How does a binder cover a greasy patch of helix while also satisfying the acidic side chains along its edge? Nonpolar groups favor being buried, but a carboxylate gives up its water reluctantly unless it finds a partner. That is the problem posed by this site on the proteinase propeptide of Moniliophthora roreri, and our binder is a nanobody. All the structures and binding effects here are computed, not measured, and may be mistaken.

The target sequence: MSDSYIVTFREGVDITPYIEEVNNNGGQVTHIFTTVLNGFSAIIPSGFVPVLQELGADDGILIEEDGIVTIT

The starting nanobody: QVQLVESGGGLVQPGGSLRLSCAASGFTFSNSLMSWVRQAPGEGFEWVSSILRDGEIYDGDSAKGRFTTSRDDAKNTLYLQMSNLQPEDTGVYYCATVIRRSGGPKTLSWGQGTQVTVSS

Numbering runs sequentially along each chain, without an antibody scheme. At the start, the binder's framework W47 lies against target N25, G47, F48 and V51, while its L33, L52 and Y58 gather around target P50. From CDR3, V98 and L108 cover more of the helix, and R100 and K106 pair with target D58 and E54, respectively. We compare each design with the best so far, the incumbent.

## Design 1: L33V/K106R

Can anyone tell me whether L33V/K106R loses or gains affinity relative to the starting nanobody? It is predicted to gain, and becomes the incumbent.

In CDR1, the shorter V33 trades target P50 and V51 for E54. R106 keeps lysine's contacts with target E54 and L55, adds a hydrogen bond to the E54 backbone and a salt bridge to D58, and rests against A57. Arginine's broad guanidinium can serve several partners at once, which may explain the gain, though V33 could contribute.

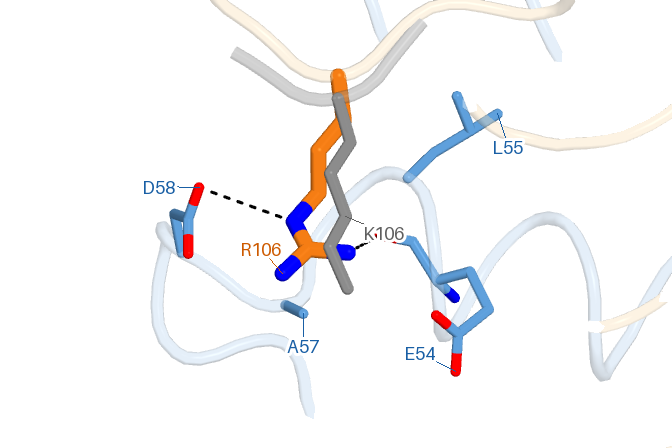
K106R beside target E54, L55, A57 and D58, with the old side chain gray, the new one orange and the target's residues blue. Each close-up shows one of several predicted models, with close polar atoms joined by dashes; the text follows the consensus of the predictions, so the two can differ.

## Design 2: R100L/R106Y

What happens to affinity when R100L/R106Y enters CDR3? Predicted affinity falls sharply.

Both arginines form salt bridges with target D58, and neither replacement carries a charge. The variant cannot be placed reliably, so we can only infer that the acidic edge misses its partners.

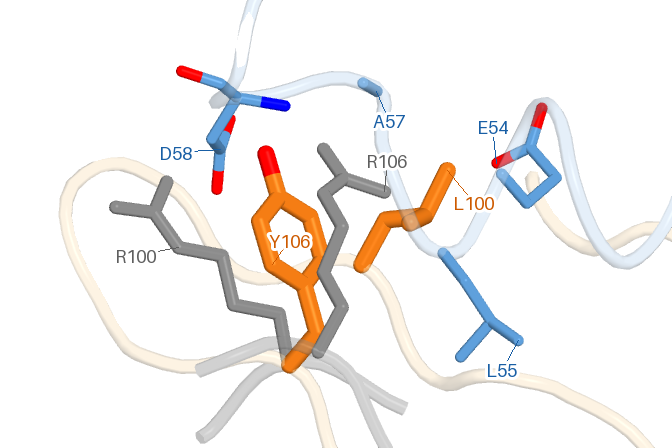
R100L/R106Y laid onto the earlier pose, near target E54, L55 and D58.

## Design 3: V33W/R106Y

Would V33W/R106Y outcompete the incumbent? No, it is expected to lose badly.

A bulky indole replaces the valine beside target E54, and tyrosine cannot reproduce arginine's salt bridges. Crowding and lost charge are both plausible, but no dependable structure emerges to distinguish them.

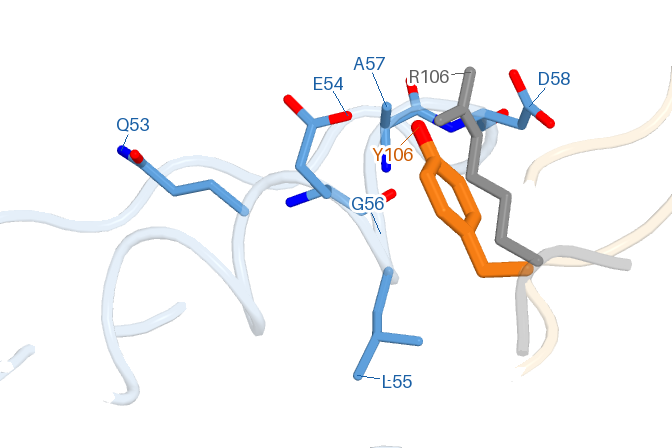
R106Y laid onto the earlier pose, along target Q53 to D58.

## Design 4: V33R/D59T

How would V33R/D59T change engagement with the target? It greatly weakens modelled engagement.

Binder V33 touches target E54, so arginine might seem a natural partner, while D59 in CDR2 only grazes target S46. Perhaps arginine is too long for this space, but with two substitutions and no trustworthy pose, that remains a guess.

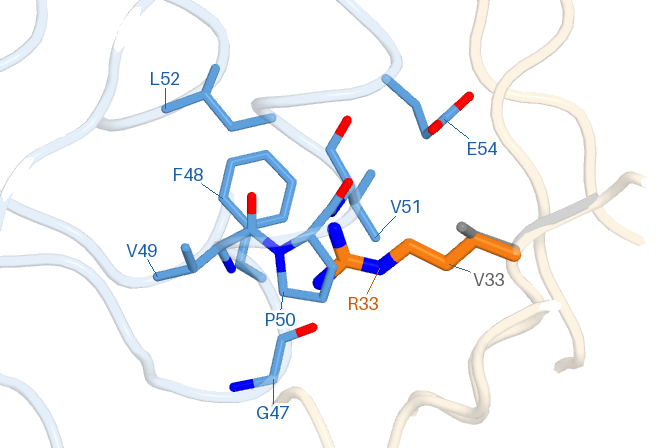
V33R laid onto the earlier pose, near target P50, V51 and E54.

## Design 5: S35G/R106I

Does S35G/R106I gain affinity or lose it? The prediction is a large loss, with no settled binding geometry.

Binder S35 in CDR1 hardly meets target V51, whereas R106 engages target E54 and D58. Isoleucine offers those acids nothing polar, although glycine might also loosen the binder's fold.

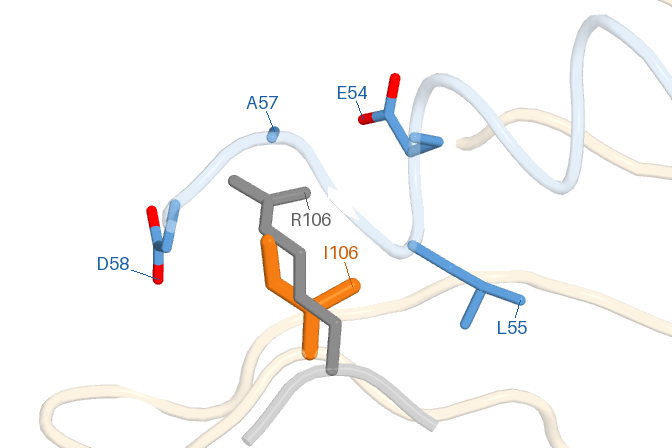
R106I with target E54, L55, A57 and D58.

## Design 6: R106Y

What does R106Y alone do to affinity? Computed affinity drops steeply.

This substitution is enough by itself to leave the complex without a convincing pose. Tyrosine can pack and donate a hydrogen bond, but that apparently cannot replace a positive charge between target E54 and D58. Designs 2 and 3 therefore say little about R100L or V33W individually.

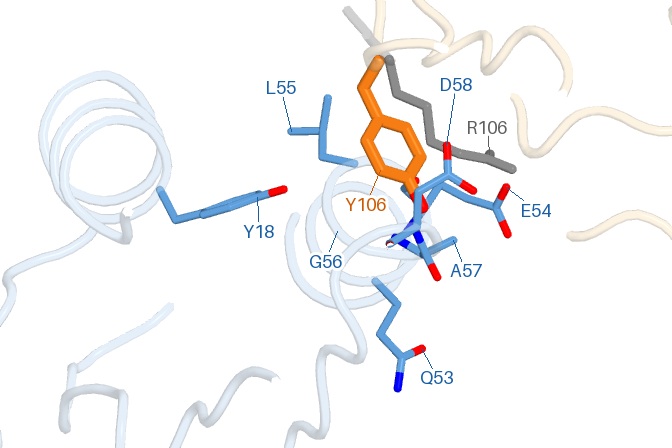
R106Y laid onto the earlier pose, near target Y18, E54 and D58.

## Design 7: Y58N/R106Y

Could Y58N/R106Y beat the incumbent to the target? No, it is predicted to trail far behind.

Besides giving up arginine, it removes the CDR2 ring that rests on target P50. Its new contacts are uncertain, and since R106Y is so costly alone, we cannot judge the asparagine.

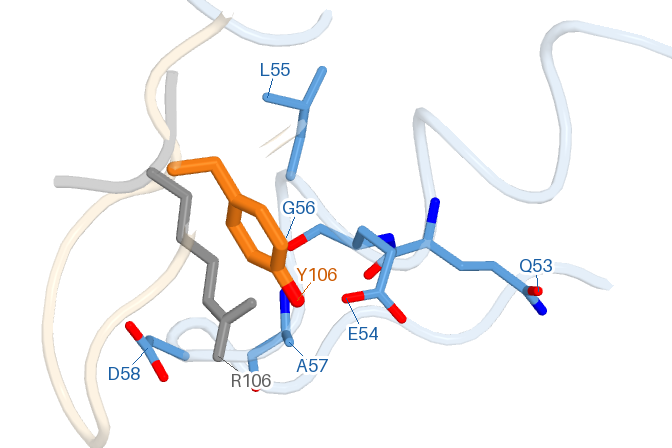
R106Y laid onto the earlier pose, beside target E54, L55 and D58.

## Design 8: Y58W

How does Y58W alter engagement? It strengthens predicted engagement, and we carry it forward.

Tyrosine packs against target P50 only, while tryptophan also reaches S46 and V49. The binder's S50 now settles against target P50 too. This single substitution earns the credit, probably because its larger ring covers more of the start of the helix.

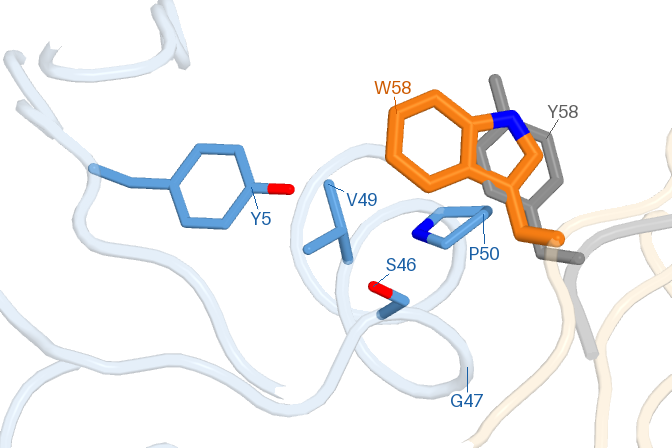
Y58W with target Y5, S46, G47, V49 and P50.

## Design 9: L52N

Would you say L52N gains or loses affinity? Neither, by prediction, so the incumbent stays.

In CDR2, leucine touches target P50, while asparagine finds no lasting partner. Binder S50 loses its packing with target P50, and W58 with target V49. However, binder V33 picks up P50, and D59 gains a backbone hydrogen bond with target S46. These changes may simply cancel.

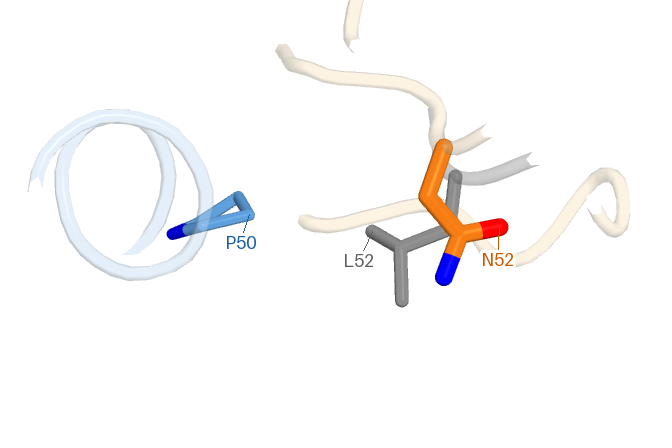
L52N beside target P50.

## Design 10: V98D/T107I

What becomes of affinity with V98D/T107I in CDR3? It is computed to fall a long way.

Binder V98 lies against target E54 and L55, while T107 merely brushes L55. No reliable pose results, but aspartate is the likelier culprit, since it would bury a negative charge beside another acid.

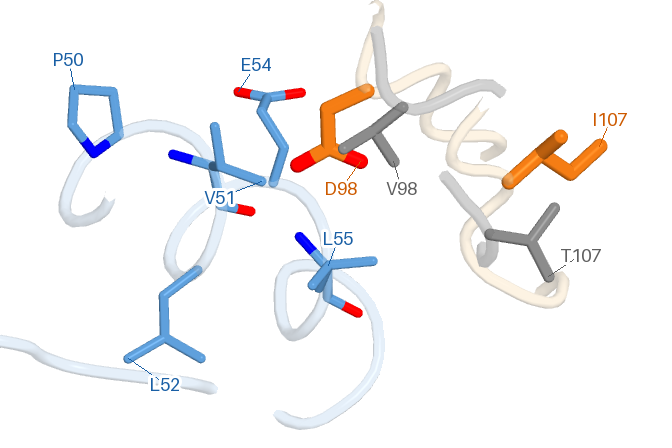
V98D/T107I laid onto the earlier pose, near target V51, E54 and L55.

## Design 11: D59E/L108I

Would D59E/L108I outcompete the incumbent? Yes, the prediction is that it would, and it takes over.

Binder position 59 skims target S46 and G47 with either acid. L108 has by now only a glancing hold on the target, whereas I108 packs against V51 and L55, and binder V98 also reaches V51. A snugger nonpolar fit seems the likely reason, though neither substitution is tested alone.

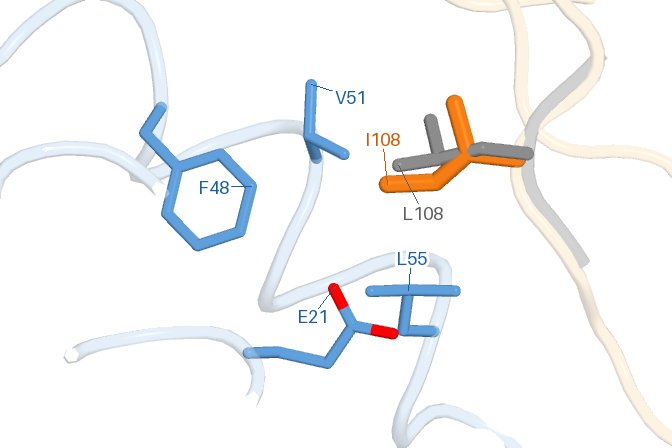
L108I with target E21, F48, V51 and L55.

## Design 12: T107S

How would T107S affect engagement? Modelled engagement is essentially unchanged, and we keep threonine.

Both side chains only graze target L55, so the deleted methyl group probably does little at the interface.

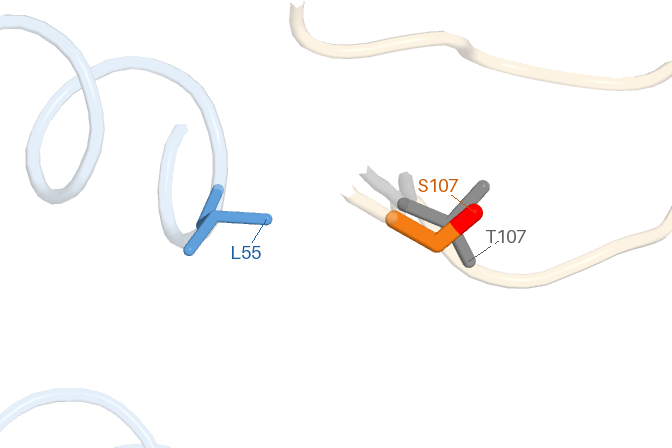
T107S beside target L55.

## Design 13: R106W

Who can tell me whether R106W gains or loses affinity? It is predicted to lose heavily.

Tryptophan offers plenty of surface but no salt bridge to target E54 or D58, and no credible pose emerges. The ring that suits binder position 58 appears ill matched to this acidic neighborhood.

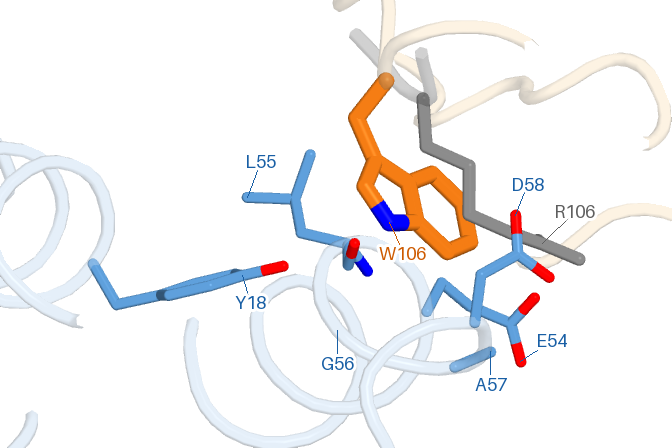
R106W laid onto the earlier pose, near target Y18, E54 and D58.

## Design 14: S50V/R106E

What happens to affinity when we introduce S50V/R106E? Predicted affinity plunges.

Valine removes the CDR2 hydroxyl at a position that hydrogen-bonds to the target G47 backbone, and glutamate reverses the charge facing target E54 and D58. Repulsion is a reasonable inference, but the variant's placement is unresolved and both changes may hurt.

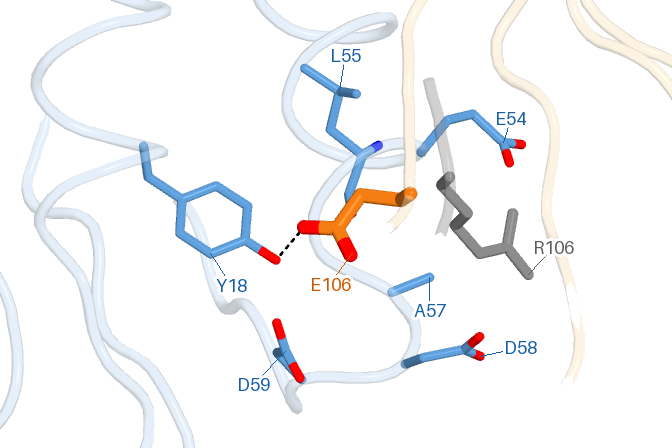
R106E with target E54, L55, D58 and D59.

## Design 15: V33Y/W58L

Would V33Y/W58L win a competition with the incumbent? No, it is expected to lose by a wide margin.

It adds bulk beside target E54 and removes the indole covering target S46, V49 and P50. Without a secure pose, we can only suspect crowding at one position, lost coverage at the other, or both.

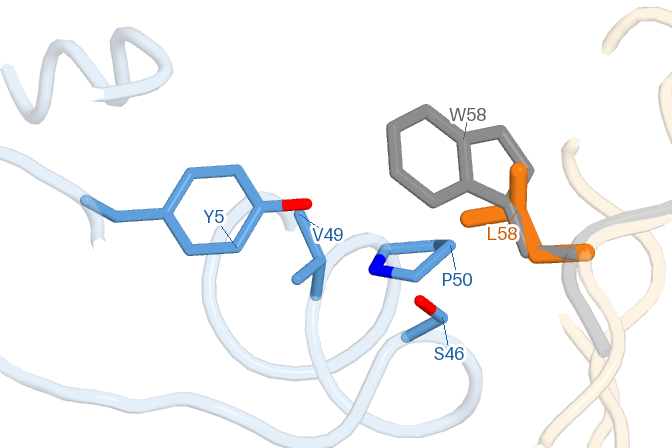
W58L laid onto the earlier pose, near target S46, V49 and P50.

## Design 16: W58Y/R106K

How does W58Y/R106K, which restores two starting residues, change engagement? It weakens computed engagement.

Binder Y58 retains only target P50, and binder S50 loses its packing there. K106 still holds target E54 and L55 but misses A57 and D58. The loss is milder than in designs lacking a positive charge at 106, suggesting that lysine does part of arginine's job.

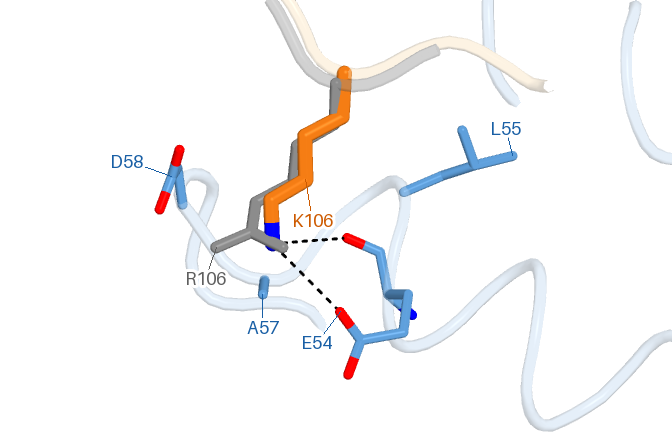
R106K with target E54, L55, A57 and D58.

## Design 17: V98P/I108G

Is V98P/I108G a gain or a loss in affinity? It is a large predicted loss.

Both original CDR3 side chains cover target V51 and L55. Proline keeps only L55, glycine makes no consistent contact, and the binder adopts a different pose. This pair plausibly helps seat the loop on the helix.

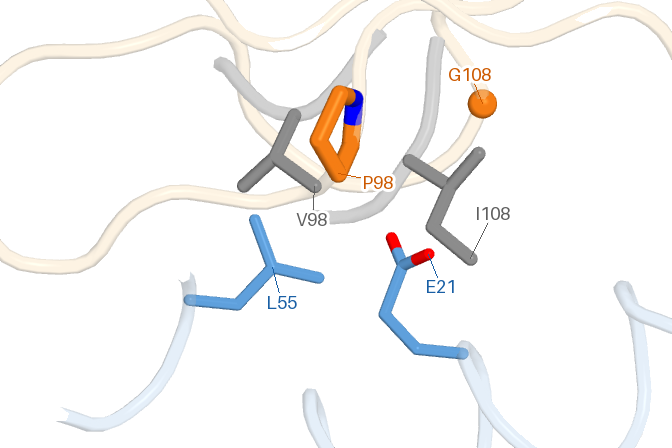
V98P/I108G near target E21 and L55, with the old binder laid onto the variant's pose.

## Design 18: L52K/E59Q

Where does affinity go with L52K/E59Q in CDR2? It is predicted to hold steady, so the incumbent remains.

Lysine packs against target P50 as leucine does, presumably through its methylene chain, and binder V33 gains contact there too. Q59, like glutamate, scarcely meets target S46 and G47. Both positions seem tolerant.

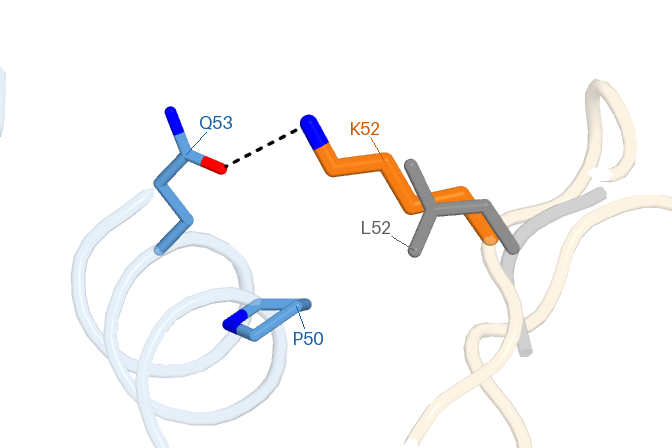
L52K beside target P50 and Q53.

## What this target wants

The best overall is design 11, which carries L33V/Y58W/D59E/K106R/L108I. It is predicted to bind far better than the start, with moderate confidence in its modelled interface.

Its sequence: QVQLVESGGGLVQPGGSLRLSCAASGFTFSNSVMSWVRQAPGEGFEWVSSILRDGEIWEGDSAKGRFTTSRDDAKNTLYLQMSNLQPEDTGVYYCATVIRRSGGPRTISWGQGTQVTVSS

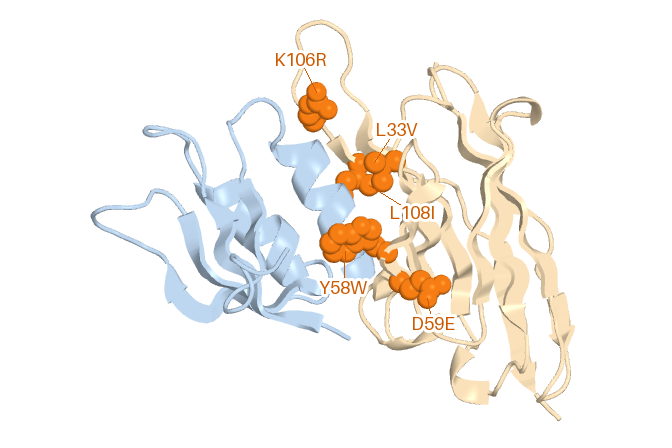
The whole final complex, with the target pale blue, the binder pale orange and the side chains that differ from the start as orange spheres.

At the acidic edge, the predictions favor a positive charge at binder position 106, preferably arginine, which spans target E54 and D58. Binder R53 and R100 add salt bridges to E54 and D58, respectively, though their separate worth is untested.

Along the helix, they favor a broad tryptophan at binder position 58 over target S46, V49 and P50, and branched nonpolar residues, V98 and I108, over target V51 and L55. Binder W47, S50 and D61 retain hydrogen bonds to target N25, G47 and M1, respectively, while positions 52, 59 and 107 appear to allow some variation.

Above all, the predictions argue against a neutral or acidic residue at binder position 106. More tentatively, because the evidence comes from paired substitutions, they discourage bulk at 33, a smaller side chain at 58, an acid or proline at 98, and glycine at 108.